Client: What surface does this binder cover?

Consultant: A patch on an Armillaria reverse transcriptase zinc-binding domain-containing protein, where helices and loops present many basic side chains around a few hydrophobic ones. The 69-residue minibinder meets it mainly through helices 1 and 4. Every structure and outcome here is a prediction, with no measured affinity behind it.

Client: These are the starting sequences.

Target: MVKASMLRLAMKHIPGVIGLHPRKKTLARRSYLSVPTPAHRKALTRLLMSSHVLAVELLRWSERYRPYIPRVWRLCRFCRVAVEDEQHALLVCATAPGLACLRRDFLIDICRICPQLHSAWNGLGVEDRLACLLQLPAAEPRLAQFVHHVFEIFRSVPVYIPPLSICTAASGDDIM

Binder: NKRFKYDPYMLRRDIRRSREIFSEIGNEEGFKELIEMLKKGSTDDEVFEFLFKNIGDKEYAKLMVEMLS

Each variant is compared with its parent, the best design so far. I'm tempted to drop Glu24Asp. Would that mean missing a better binder?

Consultant: No, predicted binding declines. Glu24, on helix 1, only grazes target Val2, and the shorter aspartate leaves no reliable pose. So faint a contact doesn't explain the loss.

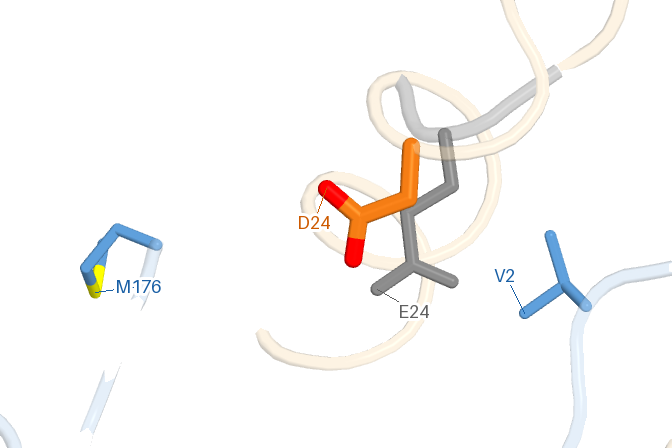
Glu24Asp overlaid on the parent's pose near target Val2 and Met176, with the old side chain gray, the new one orange and target residues blue. Here and below, any dashes link polar atoms that lie close in one sampled model; the discussion ignores those that don't recur across predictions.

Client: Does Glu24Ser/Glu59Lys/Glu66Tyr undermine what the parent does well?

Consultant: Yes, it ranks lower, with no dependable pose. On helix 4, Glu59 and Glu66 form salt bridges with target Arg23 and Arg41. Removing three acids and adding a lysine probably suits this basic surface poorly, though no single mutation can be blamed.

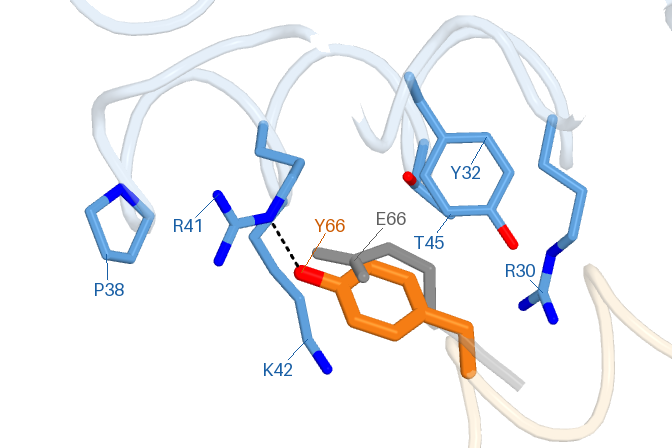
Glu66Tyr beside target Tyr32, Arg41, Lys42 and Thr45.

Client: Would Lys58Glu be a stronger or weaker candidate?

Consultant: Much stronger, the predictions suggest. Lys58, on helix 4, brushes target Lys25 and Leu27, while the glutamate holds no steady contact. The benefit may come from replacing a repelled charge with an attracted one. Elsewhere, binder Arg17 gains packing on target Lys3 and binder Met64 on target Met49, while binder Tyr60 leaves target Val2. This becomes the parent.

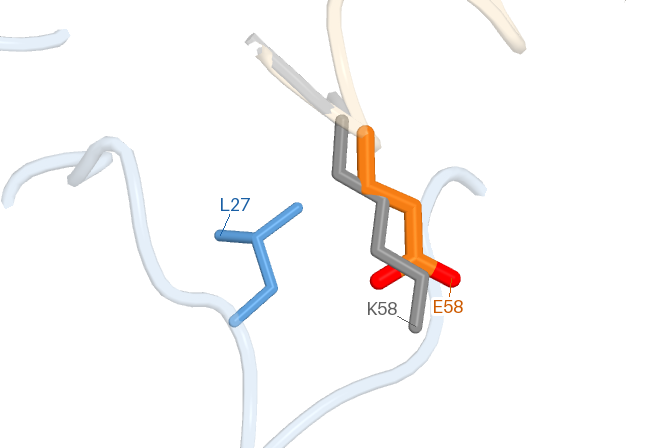
Lys58Glu near target Leu27.

Client: How would Glu66Gln change engagement with the target?

Consultant: It sharply weakens predicted engagement. Glu66 pairs with target Arg41, packs against it and Thr45, and hydrogen-bonds to Tyr32 and, through backbone, Lys42. Glutamine is similar in size but neutral, and gives no reliable pose, suggesting that the charge matters.

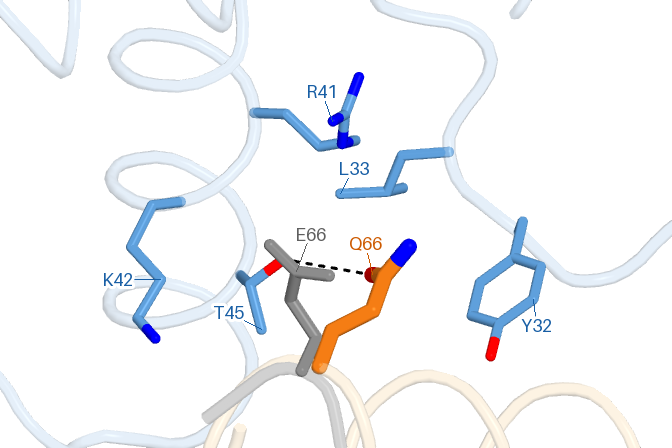
Glu66Gln among target Tyr32, Arg41, Lys42 and Thr45.

Client: Suppose someone swapped in Glu66Trp. Would that be an upgrade?

Consultant: No, a large predicted downgrade, with no convincing placement. Tryptophan offers more packing surface, but that apparently cannot replace the salt bridge to target Arg41.

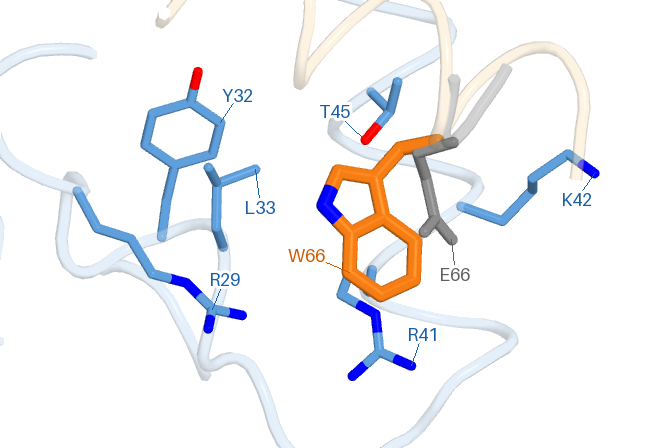
Glu66Trp among target Arg29, Tyr32, Arg41 and Thr45.

Client: Does Arg13Lys/Glu24Ala/Met64Gln cost us anything?

Consultant: Yes, much of the predicted binding, and the pose becomes uncertain. Lysine keeps helix 1's position 13 positive, where the parent's arginine lies near target Arg46. Alanine trims a side chain that skims target Met1, and glutamine puts a polar group where Met64 packs on target Met49. Their effects can't be separated.

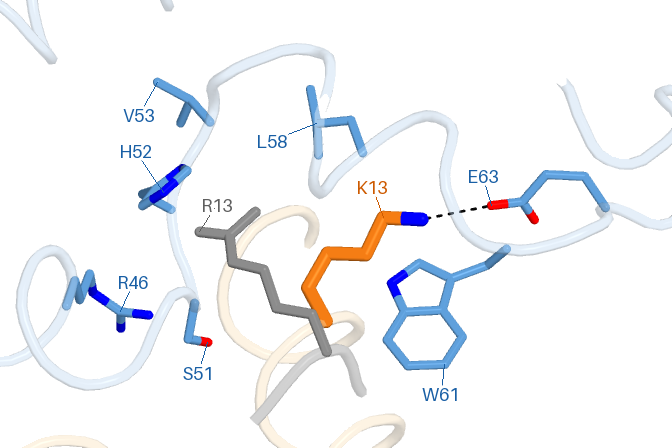
Arg13Lys near target Arg46, Leu58, Trp61 and Glu63.

Client: If I drop Arg17His/Glu20Arg/Ile21Phe, am I missing a better binder?

Consultant: No, predicted binding falls steeply. On helix 1, Arg17 hydrogen-bonds to target Met49's backbone and packs on Lys3 and Ser51. Glu20 pairs with target Arg60, and Ile21 just reaches Met49. No trustworthy pose remains. Facing Arg60 with another arginine is one plausible cause among the three.

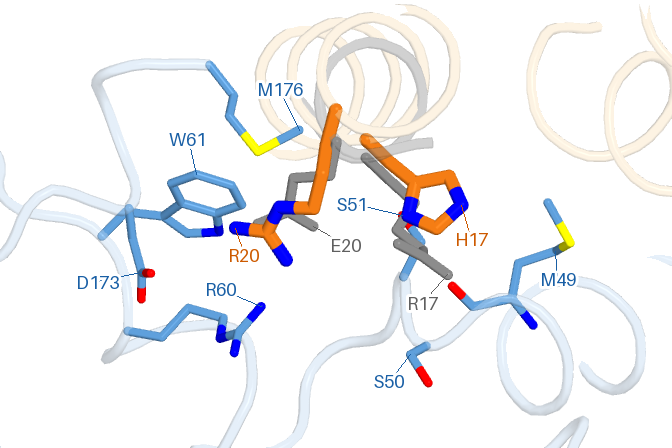
Arg17His and Glu20Arg near target Met49, Ser51, Arg60 and Trp61.

Client: Does Glu20Asp undermine the parent?

Consultant: Yes, severely in the predictions, leaving no settled pose. Aspartate keeps the charge but is one carbon shorter, so glutamate's reach is probably needed to pair with target Arg60 while lying against Trp61.

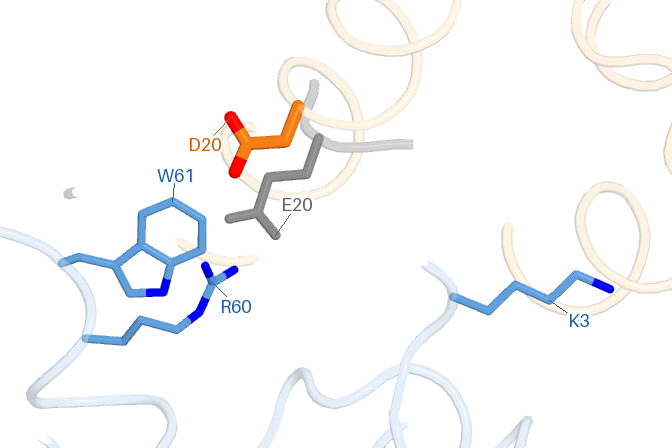
Glu20Asp near target Lys3, Arg60 and Trp61.

Client: Is Tyr60Ile a stronger or weaker candidate?

Consultant: Far weaker, as modelled. Tyr60, on helix 4, packs on target Leu7 and Met49. Isoleucine keeps only Met49, and the binder adopts a different pose. The ring may help seat this parent.

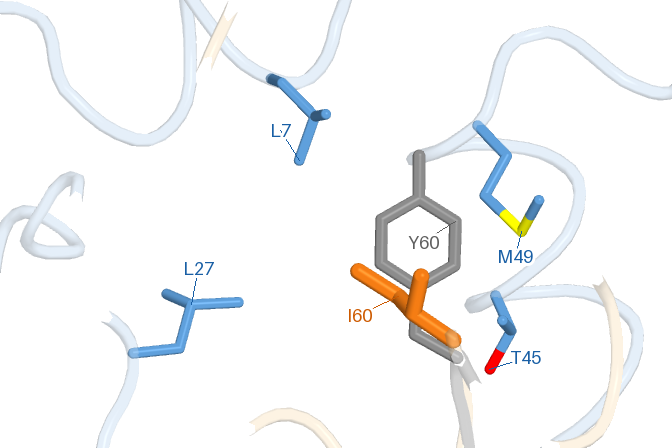
Tyr60Ile near target Leu7 and Met49, with the old binder overlaid on the new pose.

Client: How would Asp57Ser change engagement?

Consultant: It weakens predicted engagement. Asp57, in a loop, rests on target Lys25, which serine scarcely reaches. Losing an acid beside that lysine may hurt. Binder Met10 gains packing on target His52, but binder Arg17 and Met64 lose theirs on target Lys3 and Met49.

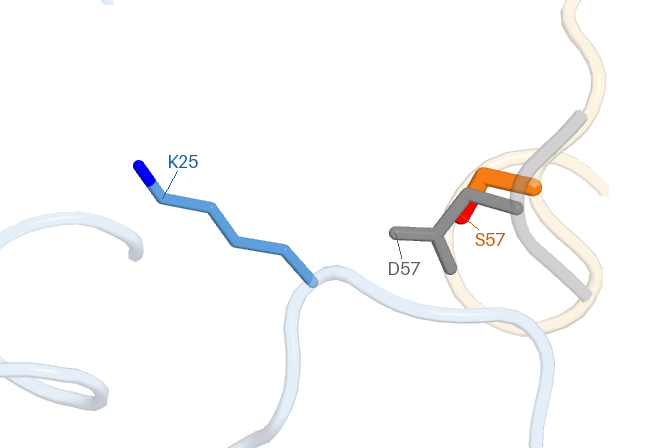
Asp57Ser beside target Lys25.

Client: Would Arg17His/Arg19Phe/Glu66Leu be an upgrade?

Consultant: No, a major predicted downgrade, without a reliable pose. Arg19, on helix 1, has no lasting target contact, but the other mutations remove the arginine bonded to target Met49's backbone and the acid paired with Arg41. The result fits the earlier losses at binder position 66 without isolating that cause.

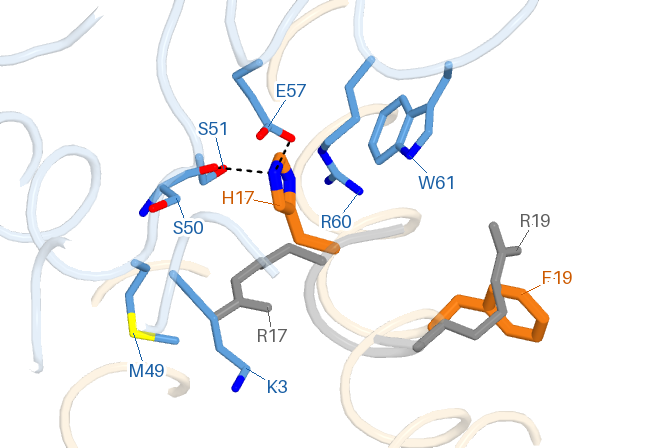
Arg17His and Arg19Phe with target Lys3, Met49, Ser51 and Trp61.

Client: Does Glu24Phe cost us anything?

Consultant: Yes, predicted binding drops heavily and no clear pose emerges. Glu24 only skims target Met1 in this parent, so contacts again explain little. Since aspartate also fares worse, charge alone seems insufficient here.

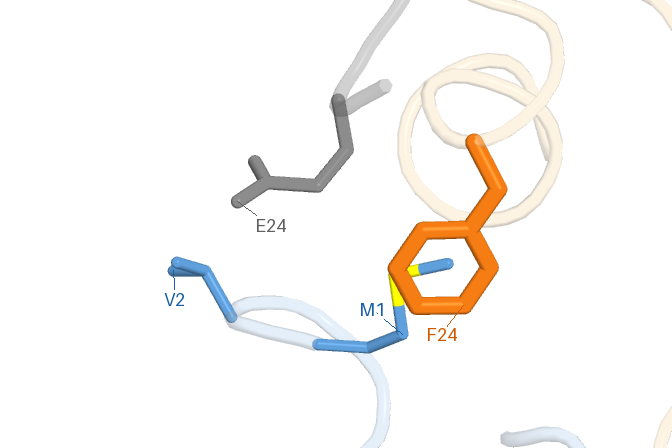
Glu24Phe overlaid on the parent's pose near target Met1 and Val2.

Client: I'm tempted to drop Arg13Tyr. Would I miss a better binder?

Consultant: Yes, keep it; predicted binding improves greatly. Arg13 sits near the like charge of target Arg46, whereas tyrosine packs on target Leu58 and Trp61. That plausibly trades repulsion for hydrophobic contact. Binder Asp7 and Tyr9 also pick up target Arg155, and binder Met10 gains His52, though binder Arg17 leaves Lys3. This is the new parent.

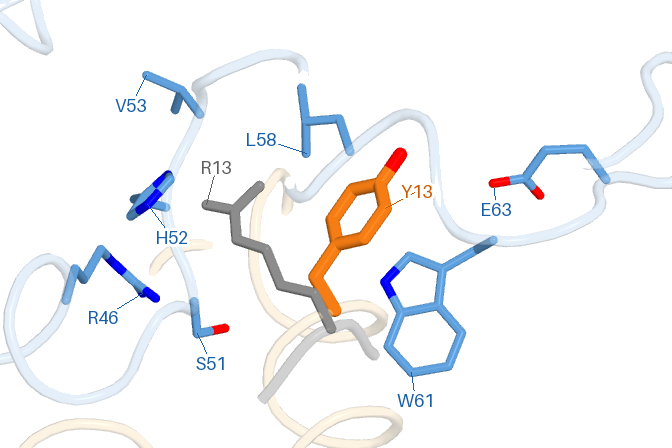
Arg13Tyr among target Arg46, Leu58 and Trp61.

Client: Does Tyr60Ile undermine this parent?

Consultant: No, it keeps pace in the predictions. Tyrosine here packs on target Met1, Val2, Leu7 and Met49, while isoleucine merely brushes Leu7, and binder Asp57 loses target Met1. Perhaps Tyr13 now anchors the binder well enough to tolerate what was costly before. With no gain, Tyr60 stays.

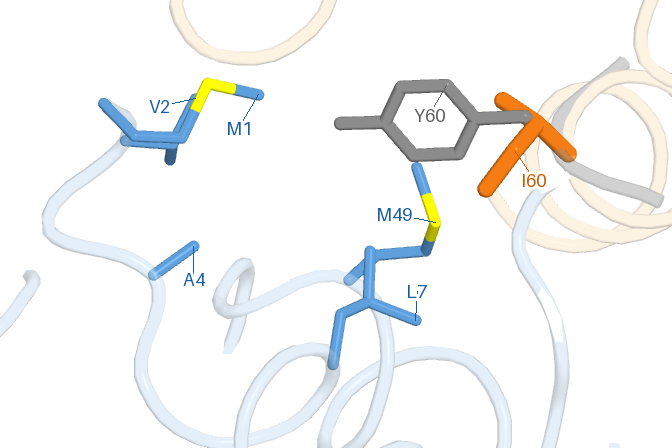
Tyr60Ile near target Met1, Val2, Leu7 and Met49.

Client: Would Tyr9Glu/Arg16Tyr/Lys62Leu be stronger or weaker?

Consultant: Stronger, by prediction. On helix 1, Tyr9 packs on target Val53 and Arg155, whereas Glu9 forms a salt bridge with Arg155, which binder Asp7 gives up. Tyr16 keeps the old arginine's packing on target Trp61 and replaces its salt bridge to Glu63 with packing and a hydrogen bond. On helix 4, Lys62 grazes target Arg29 and Tyr32, while Leu62 packs on Arg29. Binder Asp57 loses target Met1.

Each mutation makes the binder less positive, which probably suits this surface, but none earns the credit alone. All three carry forward.

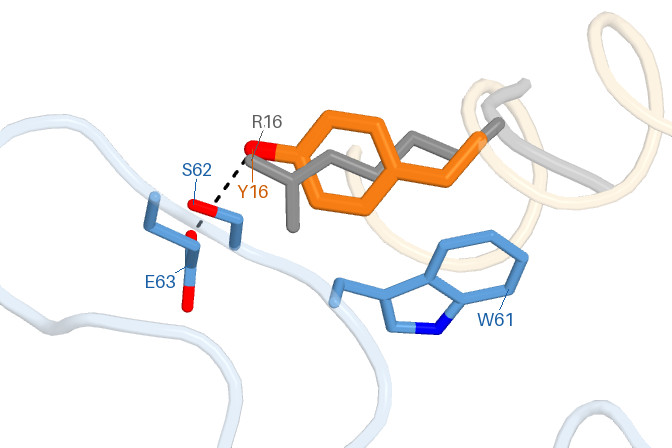
Arg16Tyr beside target Trp61, Ser62 and Glu63.

Client: How would Asp14Met change engagement?

Consultant: It greatly weakens predicted engagement, leaving the pose unresolved. Asp14, on helix 1, forms a salt bridge with target Arg46 and a hydrogen bond with Ser51. Methionine's greasy side chain is unsuited to either role.

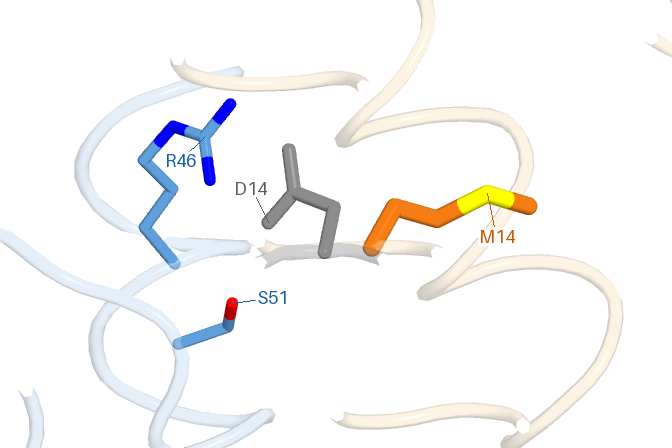
Asp14Met overlaid on the parent's pose beside target Arg46 and Ser51.

Client: Which design comes out best overall?

Consultant: The one carrying Tyr9Glu/Arg13Tyr/Arg16Tyr/Lys58Glu/Lys62Leu. It ranks far above the start, with a confidently predicted interface.

Final binder: NKRFKYDPEMLRYDIYRSREIFSEIGNEEGFKELIEMLKKGSTDDEVFEFLFKNIGDEEYALLMVEMLS

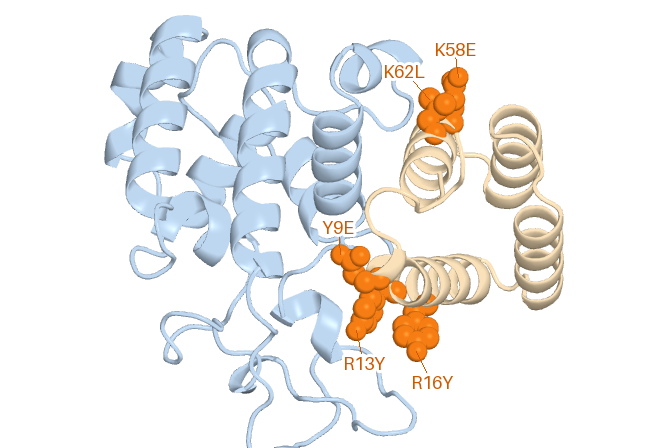
The final complex, with the target pale blue, the binder pale orange and side chains that differ from the start as orange spheres.

Client: So what does this target want from a binder?

Consultant: The predictions favor acids that reach its arginines: binder Asp14 to target Arg46, Glu20 to Arg60 and Glu66 to Arg41. Binder Glu9 and Glu59 add pairings with target Arg155 and Arg23, though neither is tested alone.

They also favor hydrophobic packing between those charges. Binder Tyr13 covers target Leu58 and Trp61, with binder Tyr16 and Met10 alongside. Binder Tyr60, Leu63, Met64 and Met67 gather on target Met49, although the need for Tyr60 depends on the parent.

Keep binder Asp57 and Glu24, the latter finally hydrogen-bonding to the backbone of target Met1 and Val2. Avoid positive charge at binder positions 13 and 58, shortening Glu20, and neutral replacements for Asp14 or Glu66. Positive charge can still have a place, since binder Arg12 pairs with target Glu63 and binder Arg17 bonds to target Met49's backbone.